Minibinder variants against a Shewanella YqcC-like protein

The target was a YqcC-like domain-containing protein from Shewanella.

Target sequence: MRTVNAREKLLALETELAKQGLLSTVAPTEQALASTTPFACDVMPFEQWLQFIFLPKMHYLIDNQMPLPTAISIAPMAEHVWAANIEYKRVIQLLTELDALLSHAP

Starting binder: SREEARLARLTVMALYAYAWILQVQMNLQEIESEAELQAILATLDELEALAKKVEGELRRKLEDVIRKLRRNVRRRIREVREERRRRGES

A model of the two together, with the target as the first chain:
Amino acid sequence: MRTVNAREKLLALETELAKQGLLSTVAPTEQALASTTPFACDVMPFEQWLQFIFLPKMHYLIDNQMPLPTAISIAPMAEHVWAANIEYKRVIQLLTELDALLSHAP
Amino acid sequence: SREEARLARLTVMALYAYAWILQVQMNLQEIESEAELQAILATLDELEALAKKVEGELRRKLEDVIRKLRRNVRRRIREVREERRRRGES
């Protein structure tokens, strides 16, 4: 139930990112993908971190029945980065819901 | 103003802390070194000191994610020790 709900939320997020034109067809370089900087903020836009780092890792954890993160707060960064972008309100809401869903895990 | 700049800097620092905590959390089950796990606990102590400089909801969220990761890292340390014991390593 809970992992099914998490997968559904991740897919909804991907759909909304696509709808808003936030997905890239060009992957970041291997150097950028290896970044240890938080949200890769020195090497890629936040939406590319979501697309190329966060989302694939979450699907991997679900696919392999590994524990999902409970120490999670992504929505504040989205609110910060997209404060002037009312059109991304649905993306921010989905991240807020994902934070809440995962944060309440045992 | 100086106060606005200070609050903006603390906000960004907290966002970076959330990000680091999430990255550790997402990779936690792949960490097999107890020394690395202990280093993560030490970093969490530093982040707890940062949290004391933050106020309001930002502080509450930061304290929440620090507490959760510390619990999960302590659990992972126990798992690594048990795995080492099962393999006959001491």

None of these binders was made or assayed, and every structure and binding effect below is a prediction.

Swapping in E30D gave a mutant predicted to bind much like its parent, meaning the best design so far. Binder E30, on helix 1, formed a salt bridge with target K57, and the shorter aspartate kept it. The charge seemed to matter more than the reach, and the starting design remained the parent.

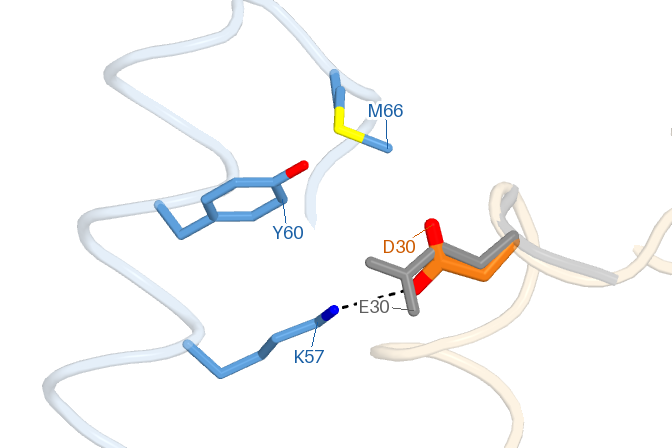
E30D near target K57, Y60 and M66, with the old side chain in gray, the new one in orange and target residues in blue. These views use one predicted model apiece and draw its polar contacts as dashes; the discussion ignores those that don't recur across predictions.

I21F was a large loss for predicted binding. Binder I21, on helix 1, rested against target A71, whereas the phenylalanine found no steady partner. Binder Q25 gained a hydrogen bond to the target T70 backbone, but binder Y18, V65 and K68 lost contacts with target P76, I72 and S103, respectively. The ring was probably too bulky for this spot, and the edit was dropped.

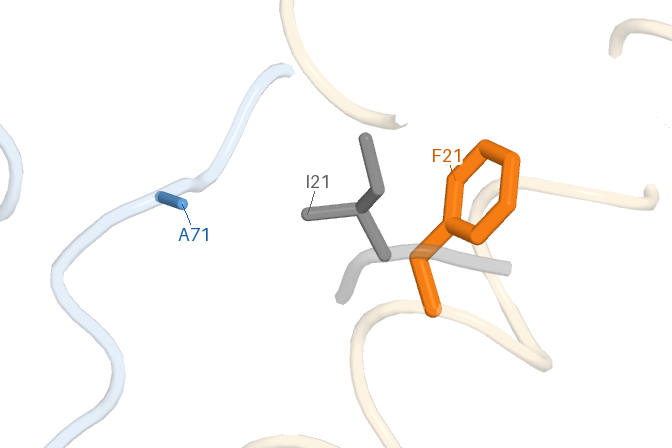
I21F near target A71.

Together, L47Y and N72Q were expected to strengthen the complex, and this mutant became the parent. On binder helix 3, Q72 kept the hydrogen bond that N72 had made to target T70, while binder Q25 gained one to the T70 backbone. Position 47, on helix 2, had no lasting contact with the target before or after. This mutant alone could not show which edit helped.

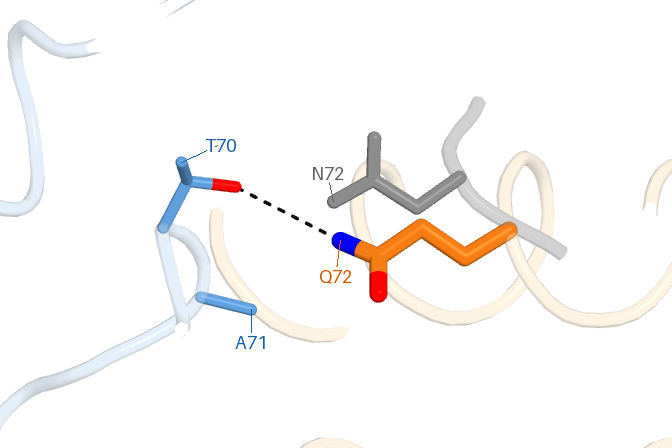
N72Q near target T70 and A71.

With Y47L, the binder ended up weaker in the prediction. This restored the leucine while keeping Q72, so the tyrosine evidently contributed. The contacts did not explain why, since neither residue steadily touched the target. An effect on the binder's own fold was one possibility, and Y47 stayed.

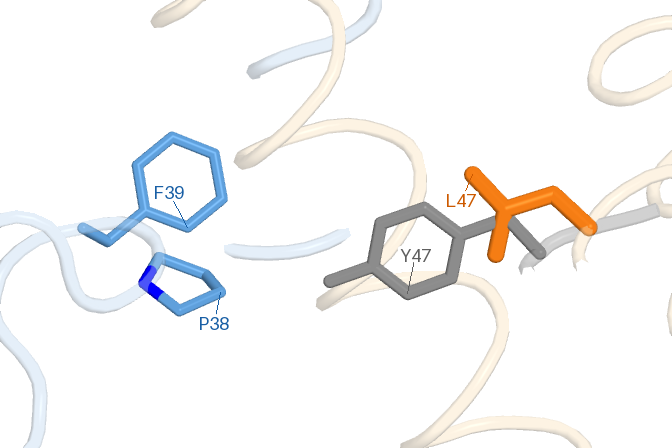
Y47L with target P38 and F39.

The pair L22I and Q23W was a large loss for computed binding. In the parent, L22 on helix 1 sat among the hydrophobic target residues W49, F54, P69, I72 and I74, while binder Q23 only grazed target A40 and W49. The mutant could not be placed reliably on the target, so there were no new contacts to read. Isoleucine branches closer to the backbone than leucine and may have fitted that pocket poorly, but the edits were not separated here. Neither was kept.

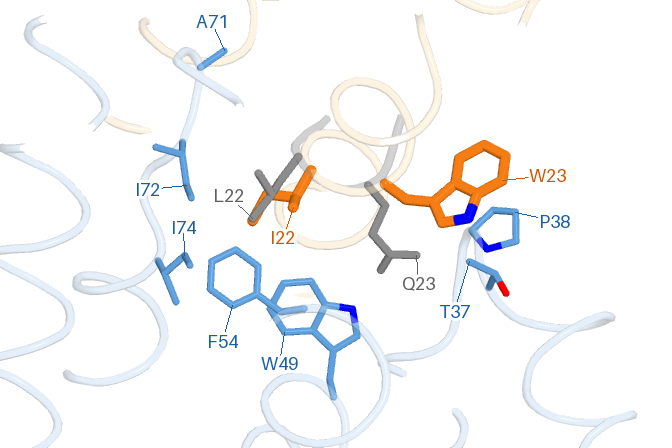
L22I and Q23W with target T37, P38, W49, F54, A71, I72 and I74.

A19F with K68L was expected to weaken the complex greatly. On binder helix 1, F19 reached target W49 and M77, where the alanine had no steady contact in this comparison. On helix 3, L68 still touched target A71 but could not make the lysine's hydrogen bonds to the backbone of target T70 and S103. The binder shifted, and its L15 and Y18 came away from target P76. Either the added bulk or the missing bonds could have been responsible, and both edits were dropped.

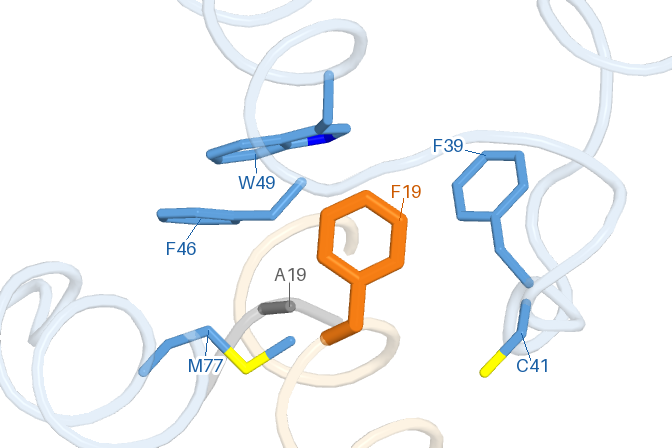
A19F near target F39, C41, F46, W49 and M77.

Swapping in L15Y gave a far weaker predicted binder. On helix 1, leucine and tyrosine both lay against target P76, M77 and H80, so no change of partners accounted for the result. The larger ring with its polar hydroxyl may have suited this patch less well. The parent kept L15.

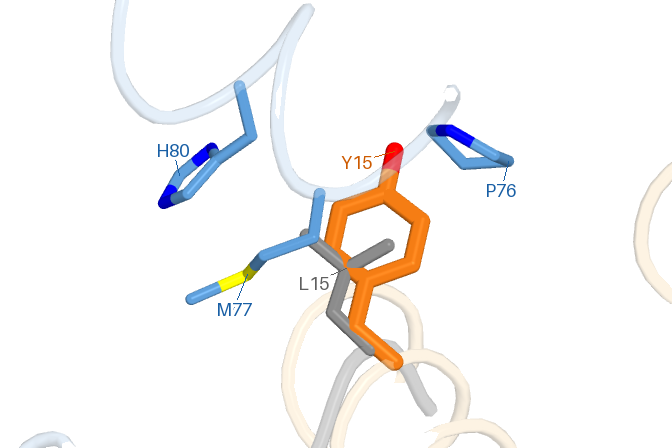
L15Y near target P76, M77 and H80.

Q25D was a gain for predicted binding and was carried forward. Like the glutamine, D25 on helix 1 touched target P69 and A71 and hydrogen-bonded to the backbone of target T70 and A71. A short carboxylate may have held this loop's backbone amides at less cost in flexibility. Elsewhere, binder Q29 gained contact with target P67, and binder K61 with target P76.

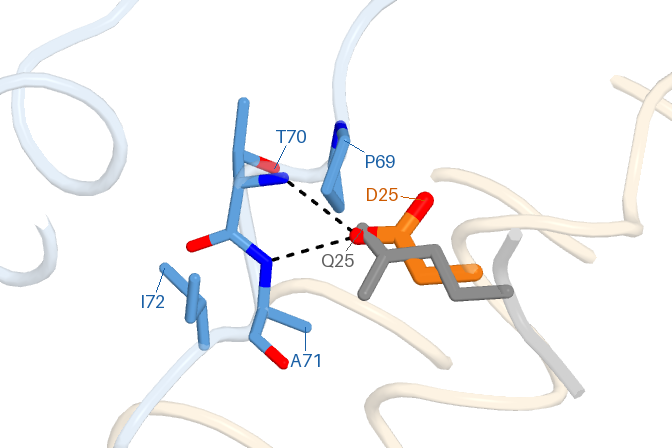
Q25D beside target P69, T70, A71 and I72.

A19L was expected to strengthen the complex, and the mutant became the new parent. In this comparison binder A19 lay against the target loop residues P38 and F39, while the leucine extended to target F46, W49, I74 and M77. It probably filled a hydrophobic hollow that a methyl group left open. One helical turn along, binder Q23 gained a hydrogen bond to target W49 and a contact with target I53.

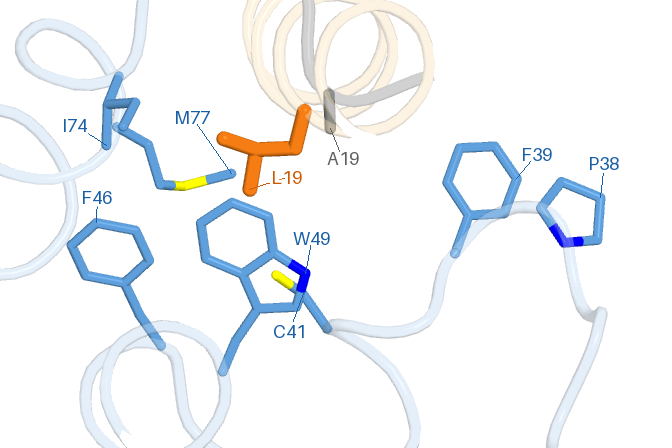
A19L with target P38, F39, C41, F46, W49, I74 and M77.

With L15A, the binder came out weaker in the prediction. The alanine still touched target P76 and M77 but fell short of H80, and binder Q23 lost its contact with target I53. Since tyrosine had also fared poorly, this patch seemed to prefer a medium-sized hydrophobic side chain. L15 was retained.

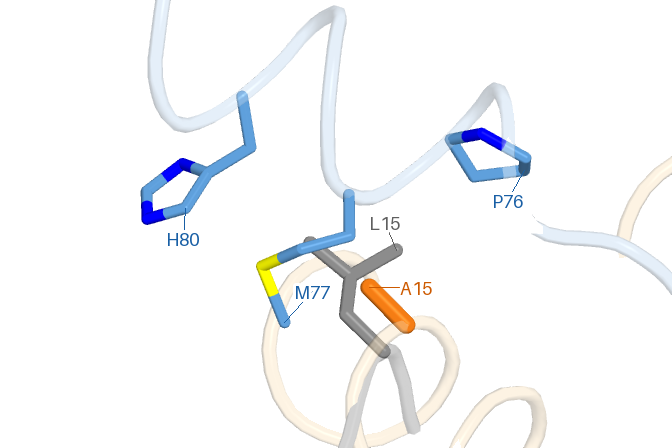
L15A near target P76, M77 and H80.

E30D, repeated on the current parent, was roughly binding-neutral in the prediction. The salt bridge to target K57 survived, but the glutamate's hydrogen bond to target Y60 did not. Binder L19, Q29 and K68 picked up contacts with target C41, M66 and T70, respectively. Again the charge pair appeared to be the useful feature, and E30 stayed.

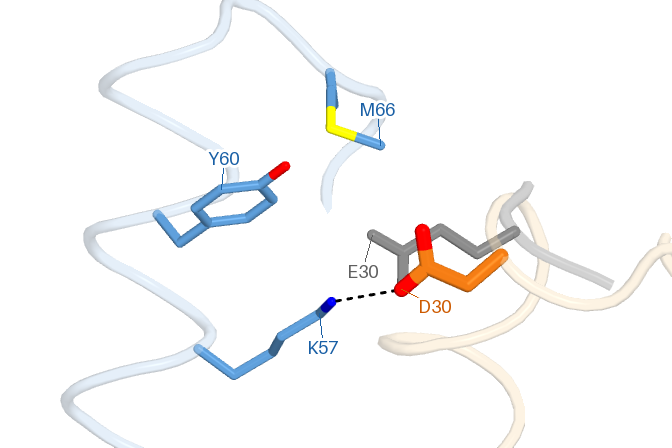
E30D near target K57, Y60 and M66.

Q23W was expected to leave the complex about as strong as before, and it was not kept. The tryptophan gave up the hydrogen bond to target W49, stayed against I53 and reached K57, while binder W20 gained contact with target F39. The extra packing may have offset the missing bond. This tolerance pointed to L22I as the likelier cause of the earlier pair's loss, although the parent had changed since then.

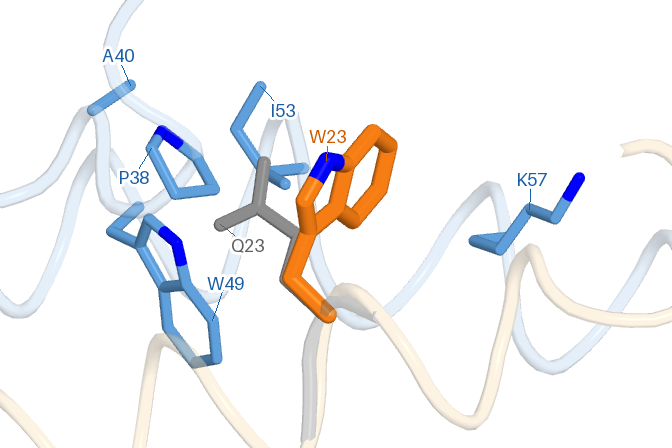
Q23W with target P38, A40, W49, I53 and K57.

Swapping in Q29M left modelled binding about level with the parent's. Binder Q29, near the end of helix 1, leaned on target P67, whereas the methionine only brushed target M66. A more hydrophobic side chain apparently found little to bury along this loop, and Q29 remained.

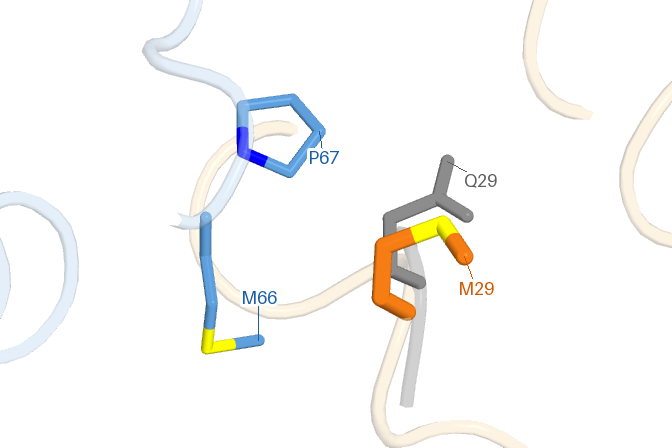
Q29M near target M66 and P67.

L19F was a loss for predicted binding. The phenylalanine met the same target residues as the leucine, namely F46, W49, I74 and M77. Farther along the helix, however, binder Q23 lost contact with target I53, and binder M26 with target L61. The rigid ring may have overfilled the hollow and eased the helix away. The parent kept L19.

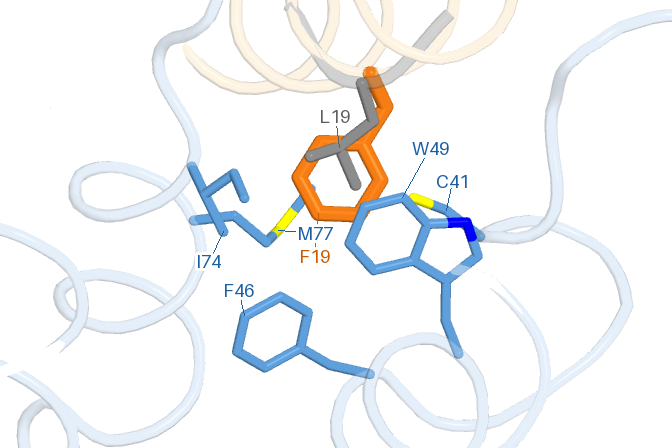
L19F among target C41, F46, W49, I74 and M77.

I21V was expected to leave the strength of the complex essentially unchanged. In this parent I21 made only glancing contact with target A71, as did the valine that replaced it. Taken with I21F, this suggested a position that could spare a methyl group but had little room for a ring. I21 stayed.

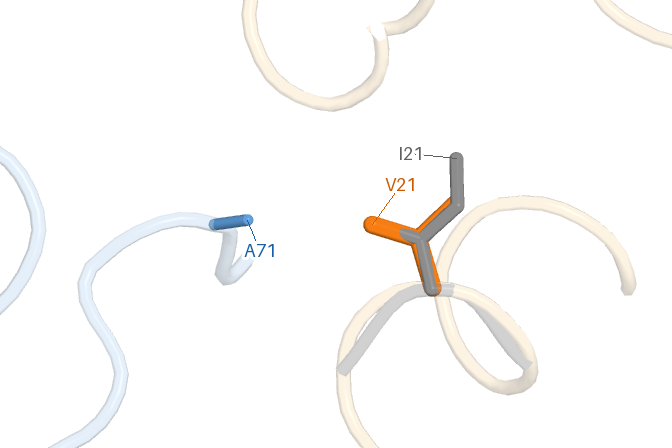
I21V near target A71.

With L69R, the binder ended up far weaker in the prediction. L69, on helix 3, only skimmed target A71, and the arginine made no lasting target contact. The binder settled differently: its M13 met target P38, and its Y16 hydrogen-bonded to the backbone of target M44 and F46. Meanwhile binder Y18, W20 and D25 parted from target P76, P38 and P69, respectively. The charge may have disturbed packing between the binder's own helices, and the edit was dropped.

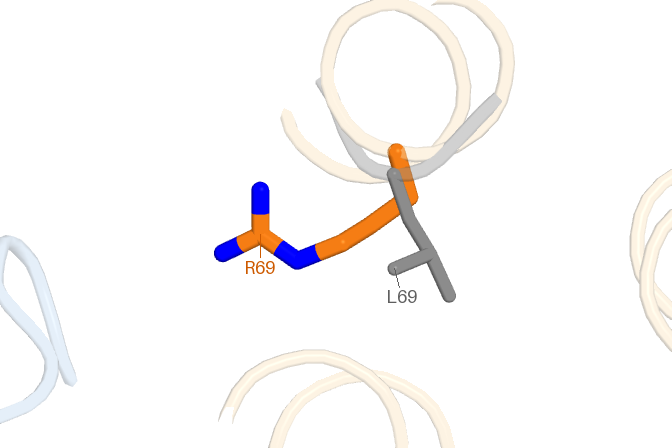
L69R, with the old binder laid onto the new pose and no target residue near enough to draw.

The best design overall carried A19L, Q25D, L47Y and N72Q. It was predicted to bind far better than the start, and its interface was modelled with confidence.

Final binder: SREEARLARLTVMALYAYLWILQVDMNLQEIESEAELQAILATLDEYEALAKKVEGELRRKLEDVIRKLRRQVRRRIREVREERRRRGES

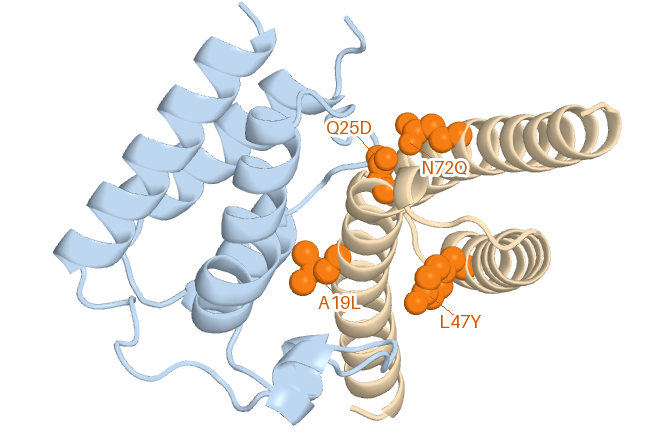
The whole final complex, with the target in pale blue, the binder in pale orange and the side chains that differ from the start as orange spheres.

Against this target, the predictions favored a binder whose helix 1 presented medium-sized hydrophobic side chains. Leucine suited position 15 against target P76, M77 and H80, and position 19 against target F46, W49, I74 and M77. At both, it did better than alanine or the aromatic residue tried. Binder L22 occupied the neighbouring pocket around target W49, F54 and I72, though it was never edited alone. Binder Y16, Y18, W20, M26 and V65 completed the packing and were not varied.

Around that core, the predictions favored aspartate at binder position 25, facing the backbone of target T70 and A71, and accepted either acidic residue at position 30, opposite target K57. On helix 3, binder K68 and Q72 supplied hydrogen bonds to target T70, although their separate contributions were not established. Tyrosine was preferred to leucine at binder position 47 despite having no steady target contact, and I21V, Q23W and Q29M made little difference. The edits to avoid, as far as the predictions went, were aromatic rings at binder positions 15, 19 and 21, alanine at 15 or 19, arginine at 69, and the pairs L22I with Q23W and A19F with K68L.